The target is a carrier domain-containing protein from Phytohabitans rumicis.

Target sequence: MQMADDLRHAGWPAREDIIAILAEVGQRPPELVSERIDSLELARLVYEMEYRYDVHLDLTDERLVQMSTVGGAADVVRAARAAADG

Starting nanobody, numbered sequentially along the chain: QVQLQESGGGLVQAGGSLRLSCAASGSSISDAFLDWDRQAPGKQRELVATISSGGTPYYADSVKGRFTISRDNAKNTVYLQMNSLKPEDTAVYYCNALQRSRGGILVAYWGQGTQVTVSS

A model of the two together, with the target as the first chain:
Amino acid sequence: MQMADDLRHAGWPAREDIIAILAEVGQRPPELVSERIDSLELARLVYEMEYRYDVHLDLTDERLVQMSTVGGAADVVRAARAAADG
Amino acid sequence: QVQLQESGGGLVQAGGSLRLSCAASGSSISDAFLDWDRQAPGKQRELVATISSGGTPYYADSVKGRFTISRDNAKNTVYLQMNSLKPEDTAVYYCNALQRSRGGILVAYWGQGTQVTVSS
């Protein structure tokens, strides 16, 4: 599992990590990734988190609203990781 | 399965208005997050507006104050009211939906788009 062999546990994900994932899935430079995340991007981001990075997300409406921004997505994923470790 | 069909596009003069509709069929989208994206020729797709399942909207800076997203759950439809249209609003407009399915997984749906052309 590749995520366990780098710095992903040291405050991952930051905003830059979310941007990098969105840039990859959207096939665009990171500087063109907007702060707002649309429905298709959000579905893909959740899929990447659950299947590529092994992060389970409890997706209430409130958390989906929070995940509709890059910063909010970073916060939600970090919180989900902390809950799973505890 | 949800199917989304956009309508209401067309040719309009700058300063004019259009209302786009996105009708959903197959199942209810009342619990869905809904957005409108657009893509002009040779440009990347850009988020225009979103509306959460609870009705909270967000707008791209380029359309704030001119466009309004709304939903009518009884008609299983989302709308984009576009006022004060500019030539740079010319694009194909796409409706997208994000819905939790049984088991809590997210499923995304999208339409085929409707063309909006704004002439000067």
């Amino acid at each position: 599992m590749q995520m366990a062999d780098d710095l992903r546990h040291a405050g991952w994900p930051a905003r830059e990590d979310i941007i990098a994932i969105l840039a990859e899935v959207g096939q665009r430079p990171p500087e063109l990734v907007s702060e707002r995340i649309d429905s298709l991007e959000l579905a893909r981001l959740v899929y990447e988190m659950e299947y590529r990075y092994d992060v389970h997300l409890d997706l209430t409406d409130e958390r989906l609203v929070q995940m509709s921004t890059v910063g909010g997505a970073a916060d939600v994923v970090r919180a989900a990781r902390a809950a799973a470790d505890g | 399965q949800v199917q989304l069909q956009e309508s209401g596009g067309g040719l309009v003069q700058a300063g004019g208005s259009l209302r786009l509709s996105c009708a959903a069929s197959g199942s209810s989208i009342s619990d869905a997050f809904l957005d409108w994206d657009r893509q002009a020729p040779g440009k990347q797709r850009e988020l225009v507006a979103t509306i959460s399942s609870g009705g909270t909207p967000y707008y791209a800076d380029s359309v704030k104050g001119r466009f309004t997203i709304s939903r009518d759950n009884a008609k299983n439809t989302v709308y984009l009211q576009m006022n004060s249209l500019k030539p740079e609003d010319t694009a194909v407009y796409y409706c997208n939906a994000l819905q939790r399915s049984r088991g809590g997984i997210l499923v995304a749906y999208w339409g085929q788009g409707t063309q909006v052309t704004v002439s000067s």

All structures and outcomes here are computed predictions, and none has been tested experimentally.

## Design 1: P57T

The binder's Pro57, in CDR2, has no steady contact with the target. With threonine there, predicted binding is stronger, and this becomes the parent sequence. Thr57 makes no lasting contact either, but binder Thr56 now meets target Val65 and binder Ala108 meets target Leu40. Binder Arg100 loses its salt bridge to target Asp61, and binder Leu106 leaves target Leu59. Removing proline's backbone constraint may let the loop settle differently.

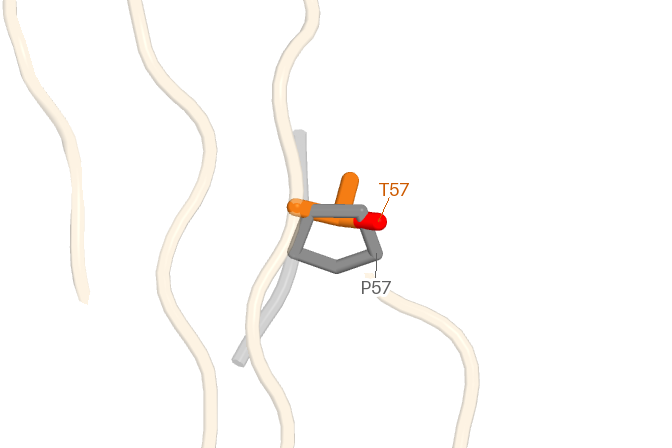
P57T, with no target residue near enough to draw; close-ups show old side chains in gray, new ones in orange and target residues in blue. Only one of the repeated predictions is pictured each time, with dashes for its possible hydrogen bonds; the text goes by what most predictions agree on, which may be fewer bonds.

## Design 2: F33W, A97Q, L98W, Y109L

In CDR1, Phe33 rests against target Leu64 and Val65. In CDR3, Leu98 lies against target Ser39, Leu42 and Ala43, while Ala97 and Tyr109 graze target Ser39 and Leu40, respectively. The design ranks far lower and is dropped. The binder can no longer be placed reliably. The tryptophans may crowd the interface, but no mutation can be singled out.

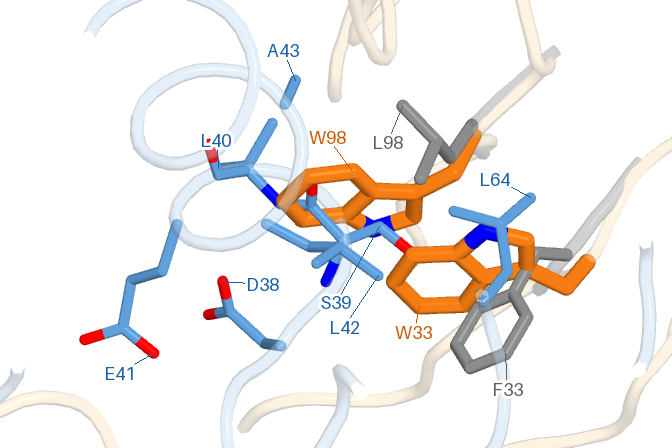
F33W and L98W laid onto the earlier pose, near target residues Asp38 through Ala43 and Leu64.

## Design 3: S53A

Ser53 in CDR2 hydrogen-bonds to target Asp61. Alanine is predicted to stabilize the complex, so S53A joins the parent sequence. Ala53 bonds to Asp61 through its backbone, and binder Phe33 gains contact with target Ser68. The hydroxyl seems dispensable, since a backbone NH can also serve a carboxylate.

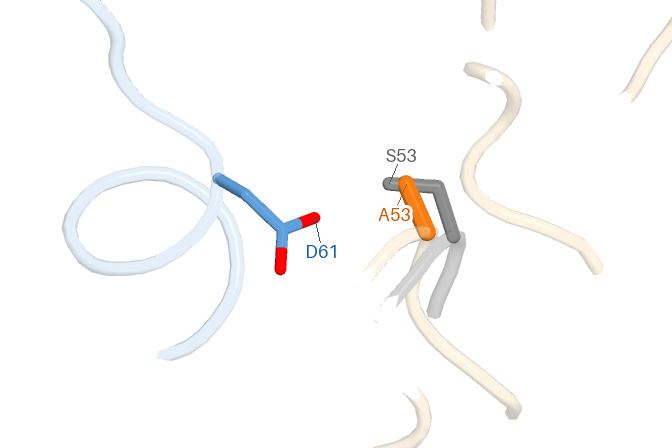
S53A beside target Asp61.

## Design 4: R100F

Arg100 in CDR3 hydrogen-bonds to the backbone of target Leu59. Predicted binding is weaker with phenylalanine, and the parent sequence stands. The ring lies against Leu59 but cannot donate a hydrogen bond. In these surroundings, the new packing apparently does not repay that loss.

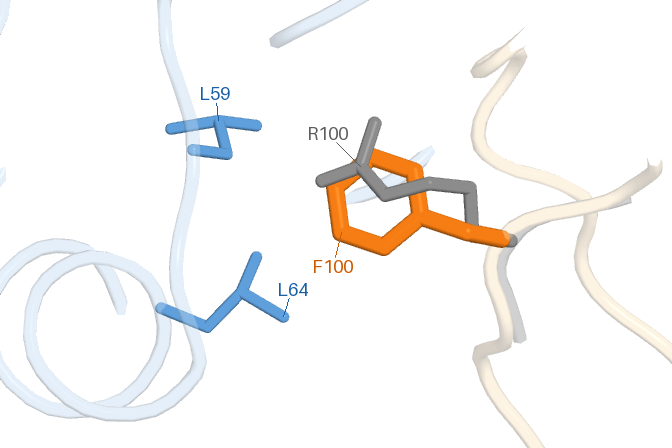
R100F with target Leu59 and Leu64.

## Design 5: T56W

Thr56 in CDR2 sits against target Val65. Tryptophan leaves predicted binding essentially unchanged and is not adopted. Trp56 touches the same valine, while binder Phe33 loses target Ser68. The larger ring finds no new partner, which may explain why it adds nothing.

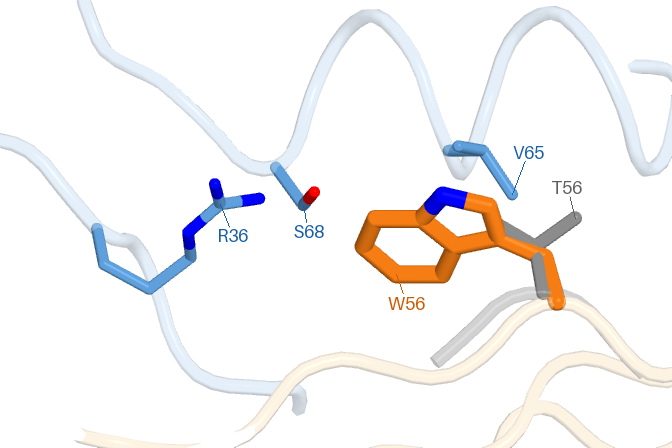
T56W near target Arg36, Val65 and Ser68.

## Design 6: S52N, G54T, A97V, L98Y

Binder Ser52 and the backbone of Gly54 hydrogen-bond to target Asp61. Binder Ala97 brushes target Ser39, and Leu98 contacts target Ser39, Leu42 and Ala43. Predicted binding is sharply reduced, so all four mutations are discarded. No dependable binding geometry emerges. Every replacement is larger, so crowding in either loop is plausible.

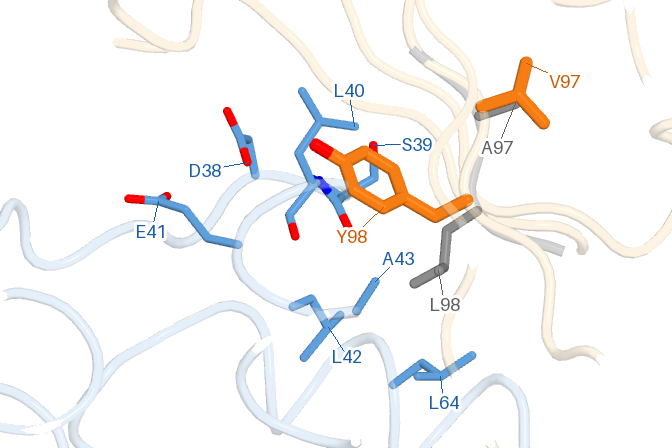
L98Y and A97V laid onto the earlier pose, near target residues Asp38 through Ala43 and Leu64.

## Design 7: F33L

The binder's Phe33 now covers target Leu64, Val65 and Ser68. The predicted effect of leucine is negative, and phenylalanine stays. Leu33 only skims target Ser39, Leu42, Val65 and Ser68, and binder Thr56 loses Val65. Leucine is hydrophobic too, but probably cannot fill the space as the flat ring does.

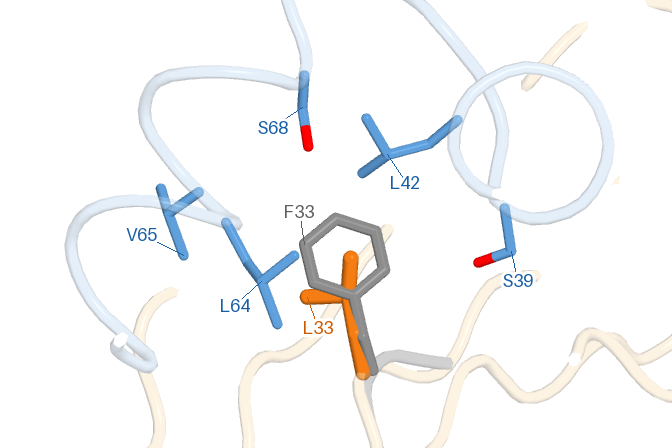
F33L among target Ser39, Leu42, Leu64, Val65 and Ser68.

## Design 8: F33I

Isoleucine replaces the same binder ring over target Leu64, Val65 and Ser68. It is predicted to destabilize the complex severely and is not kept. Ile33 retains only Leu64, and binder residues 52 to 54 lose their hydrogen bonds to target Asp61. Binder Arg100 regains its Asp61 salt bridge and Leu106 reaches Leu64, without rescuing the design. The shape at position 33 may help hold CDR2 in place.

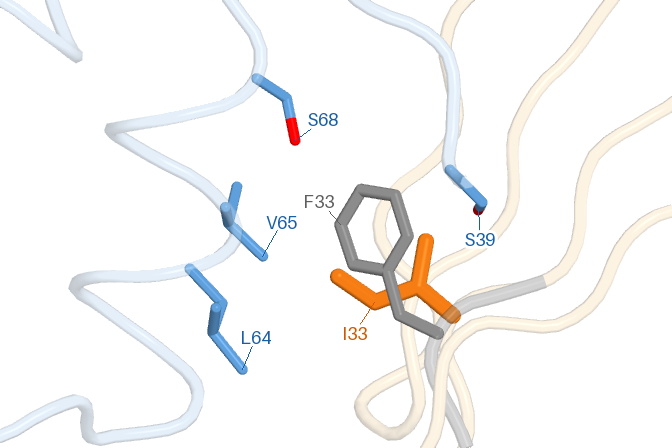
F33I with target Ser39, Leu64, Val65 and Ser68.

## Design 9: A108W

Ala108 in CDR3 touches target Leu40. With tryptophan, predicted binding is much weaker, and the parent sequence is retained. The binder's placement becomes uncertain. A space that suits a methyl group may simply be too tight for an indole ring.

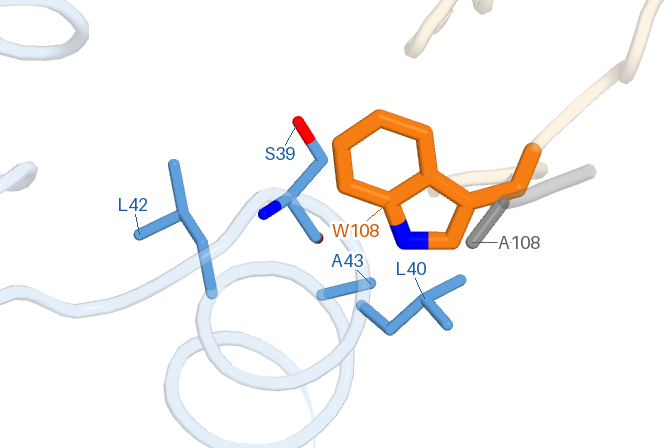
A108W near target Ser39, Leu40, Leu42 and Ala43.

## Design 10: S52Y

Ser52 in CDR2 hydrogen-bonds to target Asp61. The tyrosine design ranks about level with the parent sequence and does not replace it. Tyr52 hydrogen-bonds to target Arg36 and lies against Val65 and Ser68, while binder Ala53 and Gly54 release Asp61. Binder Phe33 trades Ser68 for Asp61, Arg100 forms a salt bridge with Asp61, and Leu106 meets target Leu64. Gains and losses appear to cancel.

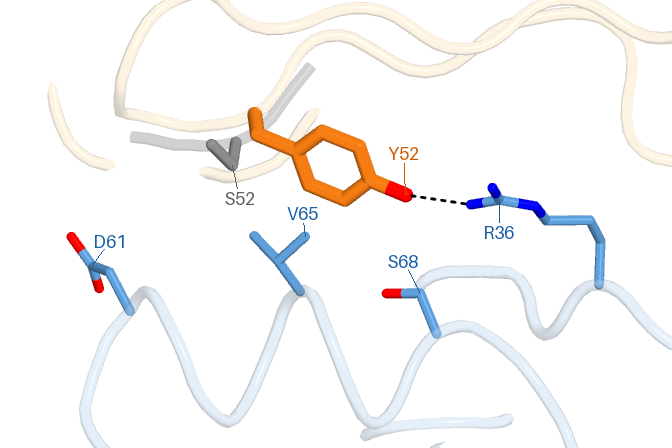
S52Y with target Arg36, Asp61, Val65 and Ser68.

## Design 11: F33P

Proline takes the place of binder Phe33, which contacts target Leu64, Val65 and Ser68. The predicted effect is strongly negative, and the mutation is dropped. The model finds no convincing arrangement for the complex. Proline removes both the aromatic surface and a backbone NH, so it may disturb packing and local structure together.

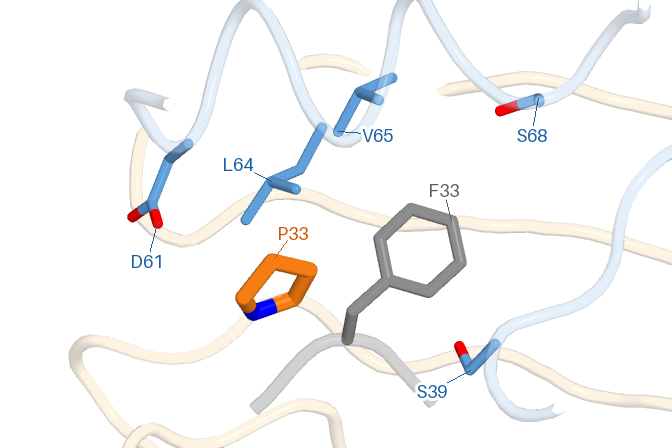
F33P near target Ser39, Asp61, Leu64, Val65 and Ser68.

## Design 12: G54K

Gly54 in CDR2 bonds to target Asp61 through its backbone. Lysine reduces predicted binding, so glycine remains. Lys54 keeps that bond and leans on Asp61 without forming a salt bridge, and binder Gln44 gains contact with target Leu32. These contacts do not explain the decline, though the turn may prefer glycine's backbone freedom.

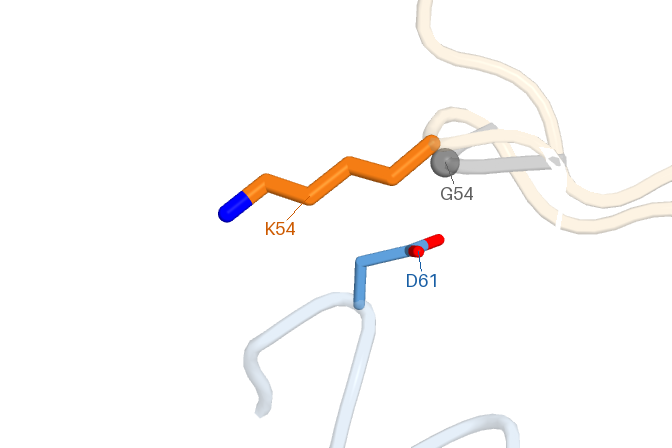
G54K beside target Asp61.

## Design 13: F33S, Y58I, A97F, L106I

Binder Phe33 contacts target Leu64, Val65 and Ser68, and Tyr58 rests on target Arg36. Binder Ala97 grazes target Ser39, while Leu106 meets target Val46 and Leu59. This combination ranks far below the parent sequence and is set aside. Its docking is unresolved. Losing Phe33 is a reasonable suspect given the earlier single mutations, but the others may contribute.

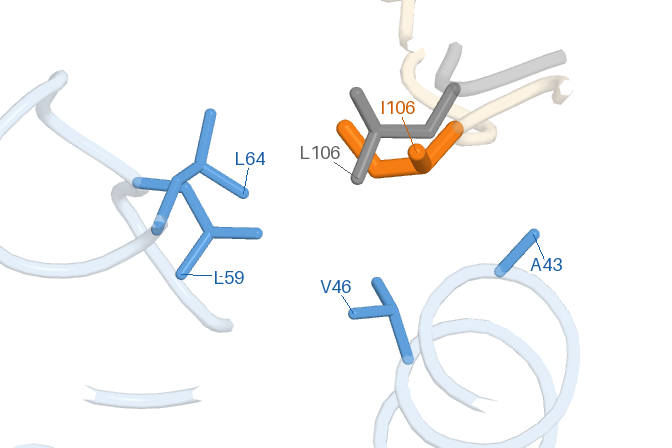
L106I near target Ala43, Val46, Leu59 and Leu64.

## Design 14: F33W

Tryptophan now replaces binder Phe33 on its own, over target Leu64, Val65 and Ser68. Predicted binding is far weaker, and the parent sequence holds. Trp33 keeps those partners and adds target Ser39, but binder Ser52 loses its bond to target Asp61. Since smaller residues also fare worse, the site seems to need phenylalanine's particular size and shape.

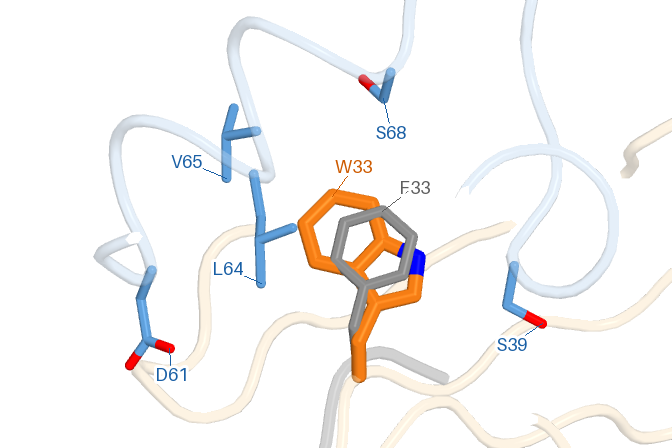
F33W among target Ser39, Asp61, Leu64, Val65 and Ser68.

## Design 15: S52A, N96L, L106M, A108D

Binder Ser52 bonds to target Asp61, Asn96 and Ala108 touch target Leu40, and Leu106 contacts target Val46 and Leu59. Together the mutations are predicted to destabilize the complex greatly, and none is kept. Leu96 stays on Leu40, Met106 shifts to target Leu64, Asp108 meets target Ala43, and Ala52 only brushes target Val65. CDR2 loses its hydrogen bonds to Asp61, although binder Arg100 regains the salt bridge. That loss, or a charge beside a nonpolar surface, could be responsible.

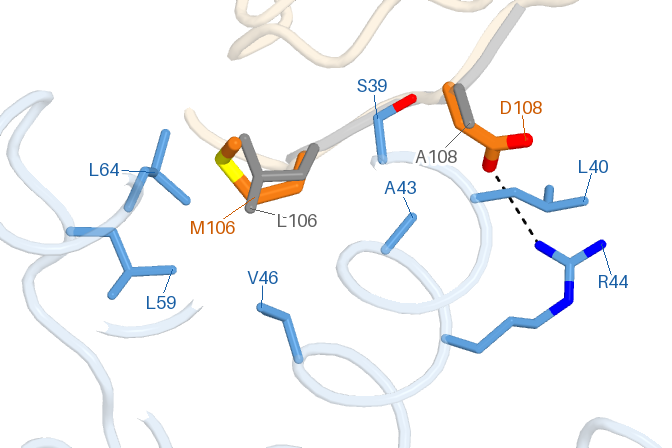
L106M and A108D with target Ser39, Leu40, Ala43, Arg44, Val46, Leu59 and Leu64.

## Design 16: L34A, Y58W, L98A, R100F

Binder Leu34 has no steady target contact, and Tyr58 rests on target Arg36. Binder Leu98 contacts target Ser39, Leu42 and Ala43, while Arg100 bonds to the backbone of target Leu59. Predicted binding is improved, and all four mutations enter the parent sequence.

Ala34 remains out of contact, Trp58 stays on Arg36, and Ala98 keeps only Ser39. Phe100 now lies against target Leu42, Ala43, Val46 and Leu64. Binder Phe33 exchanges target Ser68 for Leu42, and Ala108 leaves target Leu40. Because R100F alone ranks lower, its value appears to depend on its companions. Shrinking Leu98 may open this hydrophobic patch to the ring, though no design tests that pair by itself.

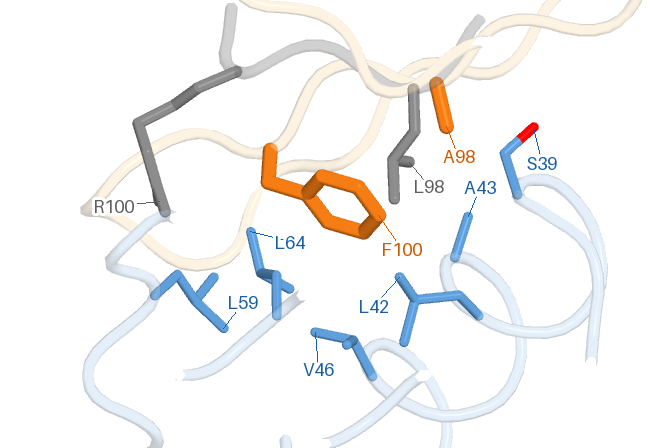
R100F and L98A with target Ser39, Leu42, Ala43, Val46, Leu59 and Leu64.

## Design 17: D35N, S52G, S101G, L106D

Binder Asp35 hydrogen-bonds to the side chain and backbone of target Ser39, despite lying against the like-charged target Asp38. Binder Ser52 bonds to target Asp61, Ser101 grazes target Leu59, and Leu106 now contacts target Ala43, Val46 and Tyr47. The predicted effect is heavily negative, leaving the parent sequence as it is. No trustworthy complex is modelled. Placing aspartate on a hydrophobic patch could be costly, as could altering the hydrogen bonds.

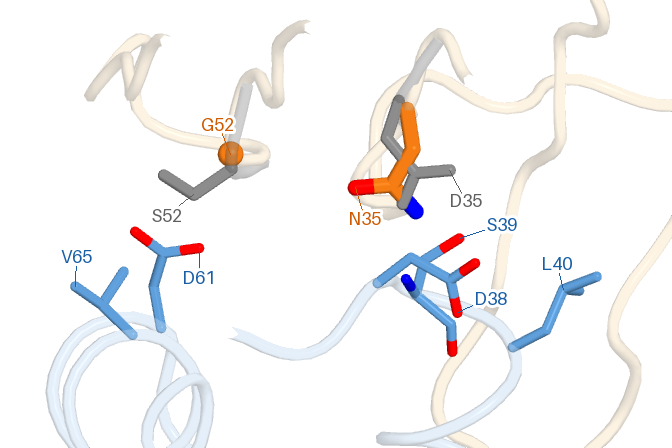
D35N and S52G laid onto the earlier pose, near target Asp38, Ser39, Leu40, Asp61 and Val65.

## Design 18: F33I, D35P, S52A, G103A

Binder Phe33 contacts target Leu42, Asp61, Leu64 and Val65. Binder Asp35 and Ser52 bond to target Ser39 and Asp61, respectively, and Gly103 skims target Glu50 and Tyr51. The design ranks much lower and is discarded. The binder's position is again ill-defined. F33I is already unfavorable alone in an earlier parent sequence, and removing the polar side chains probably adds to the problem.

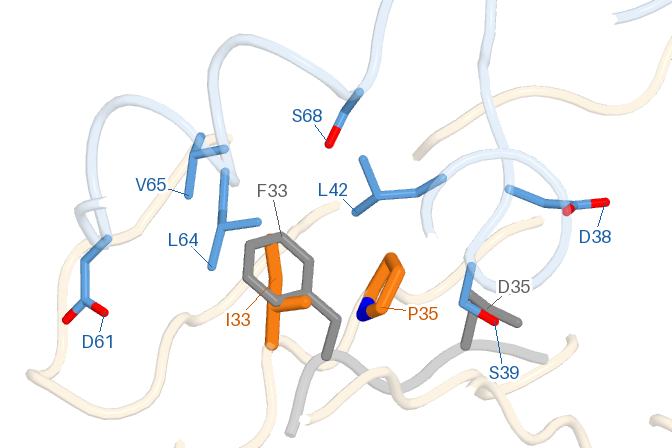
F33I and D35P near target Asp38, Ser39, Leu42, Asp61, Leu64, Val65 and Ser68.

## What the predictions favor

Design 16 is the best overall, carrying L34A, S53A, P57T, Y58W, L98A and R100F. It ranks far above the starting nanobody and has a confidently predicted interface.

Final sequence: QVQLQESGGGLVQAGGSLRLSCAASGSSISDAFADWDRQAPGKQRELVATISAGGTTWYADSVKGRFTISRDNAKNTVYLQMNSLKPEDTAVYYCNAAQFSRGGILVAYWGQGTQVTVSS

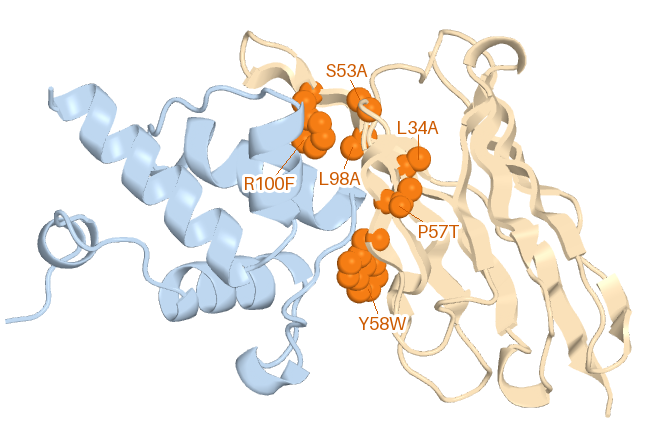
The final complex, with the target in pale blue, the binder in pale orange and side chains that differ from the start as orange spheres.

The predictions favor well-fitted hydrophobic side chains against the target's helices. Binder Phe33 covers target Leu42, Leu64 and Val65, and every replacement tried ranks lower. Phe100, accompanied by a small Ala98, shares this surface, and Leu106 extends the coverage across target Ala43, Val46 and Tyr47. Binder Asn96 and Trp110 flank target Leu40.

Polar contacts surround this core. A compact CDR2 turn of Ser52, Ala53 and Gly54 hydrogen-bonds to target Asp61, while a salt bridge from position 100 appears unnecessary. Binder Asp35 bonds to target Ser39, and the Gly104 backbone bonds to target Tyr51. Target Arg36 takes a hydrogen bond from binder Thr50 and rests against Leu47 and Trp58.

The predictions argue against replacing Phe33, putting tryptophan at 108 or putting lysine at 54, and extra bulk at 52 or 56 brings no gain. Large aromatics at 98, aspartate at 106 or 108, and changes to Asp35 also look risky, though they appear only in combined mutations.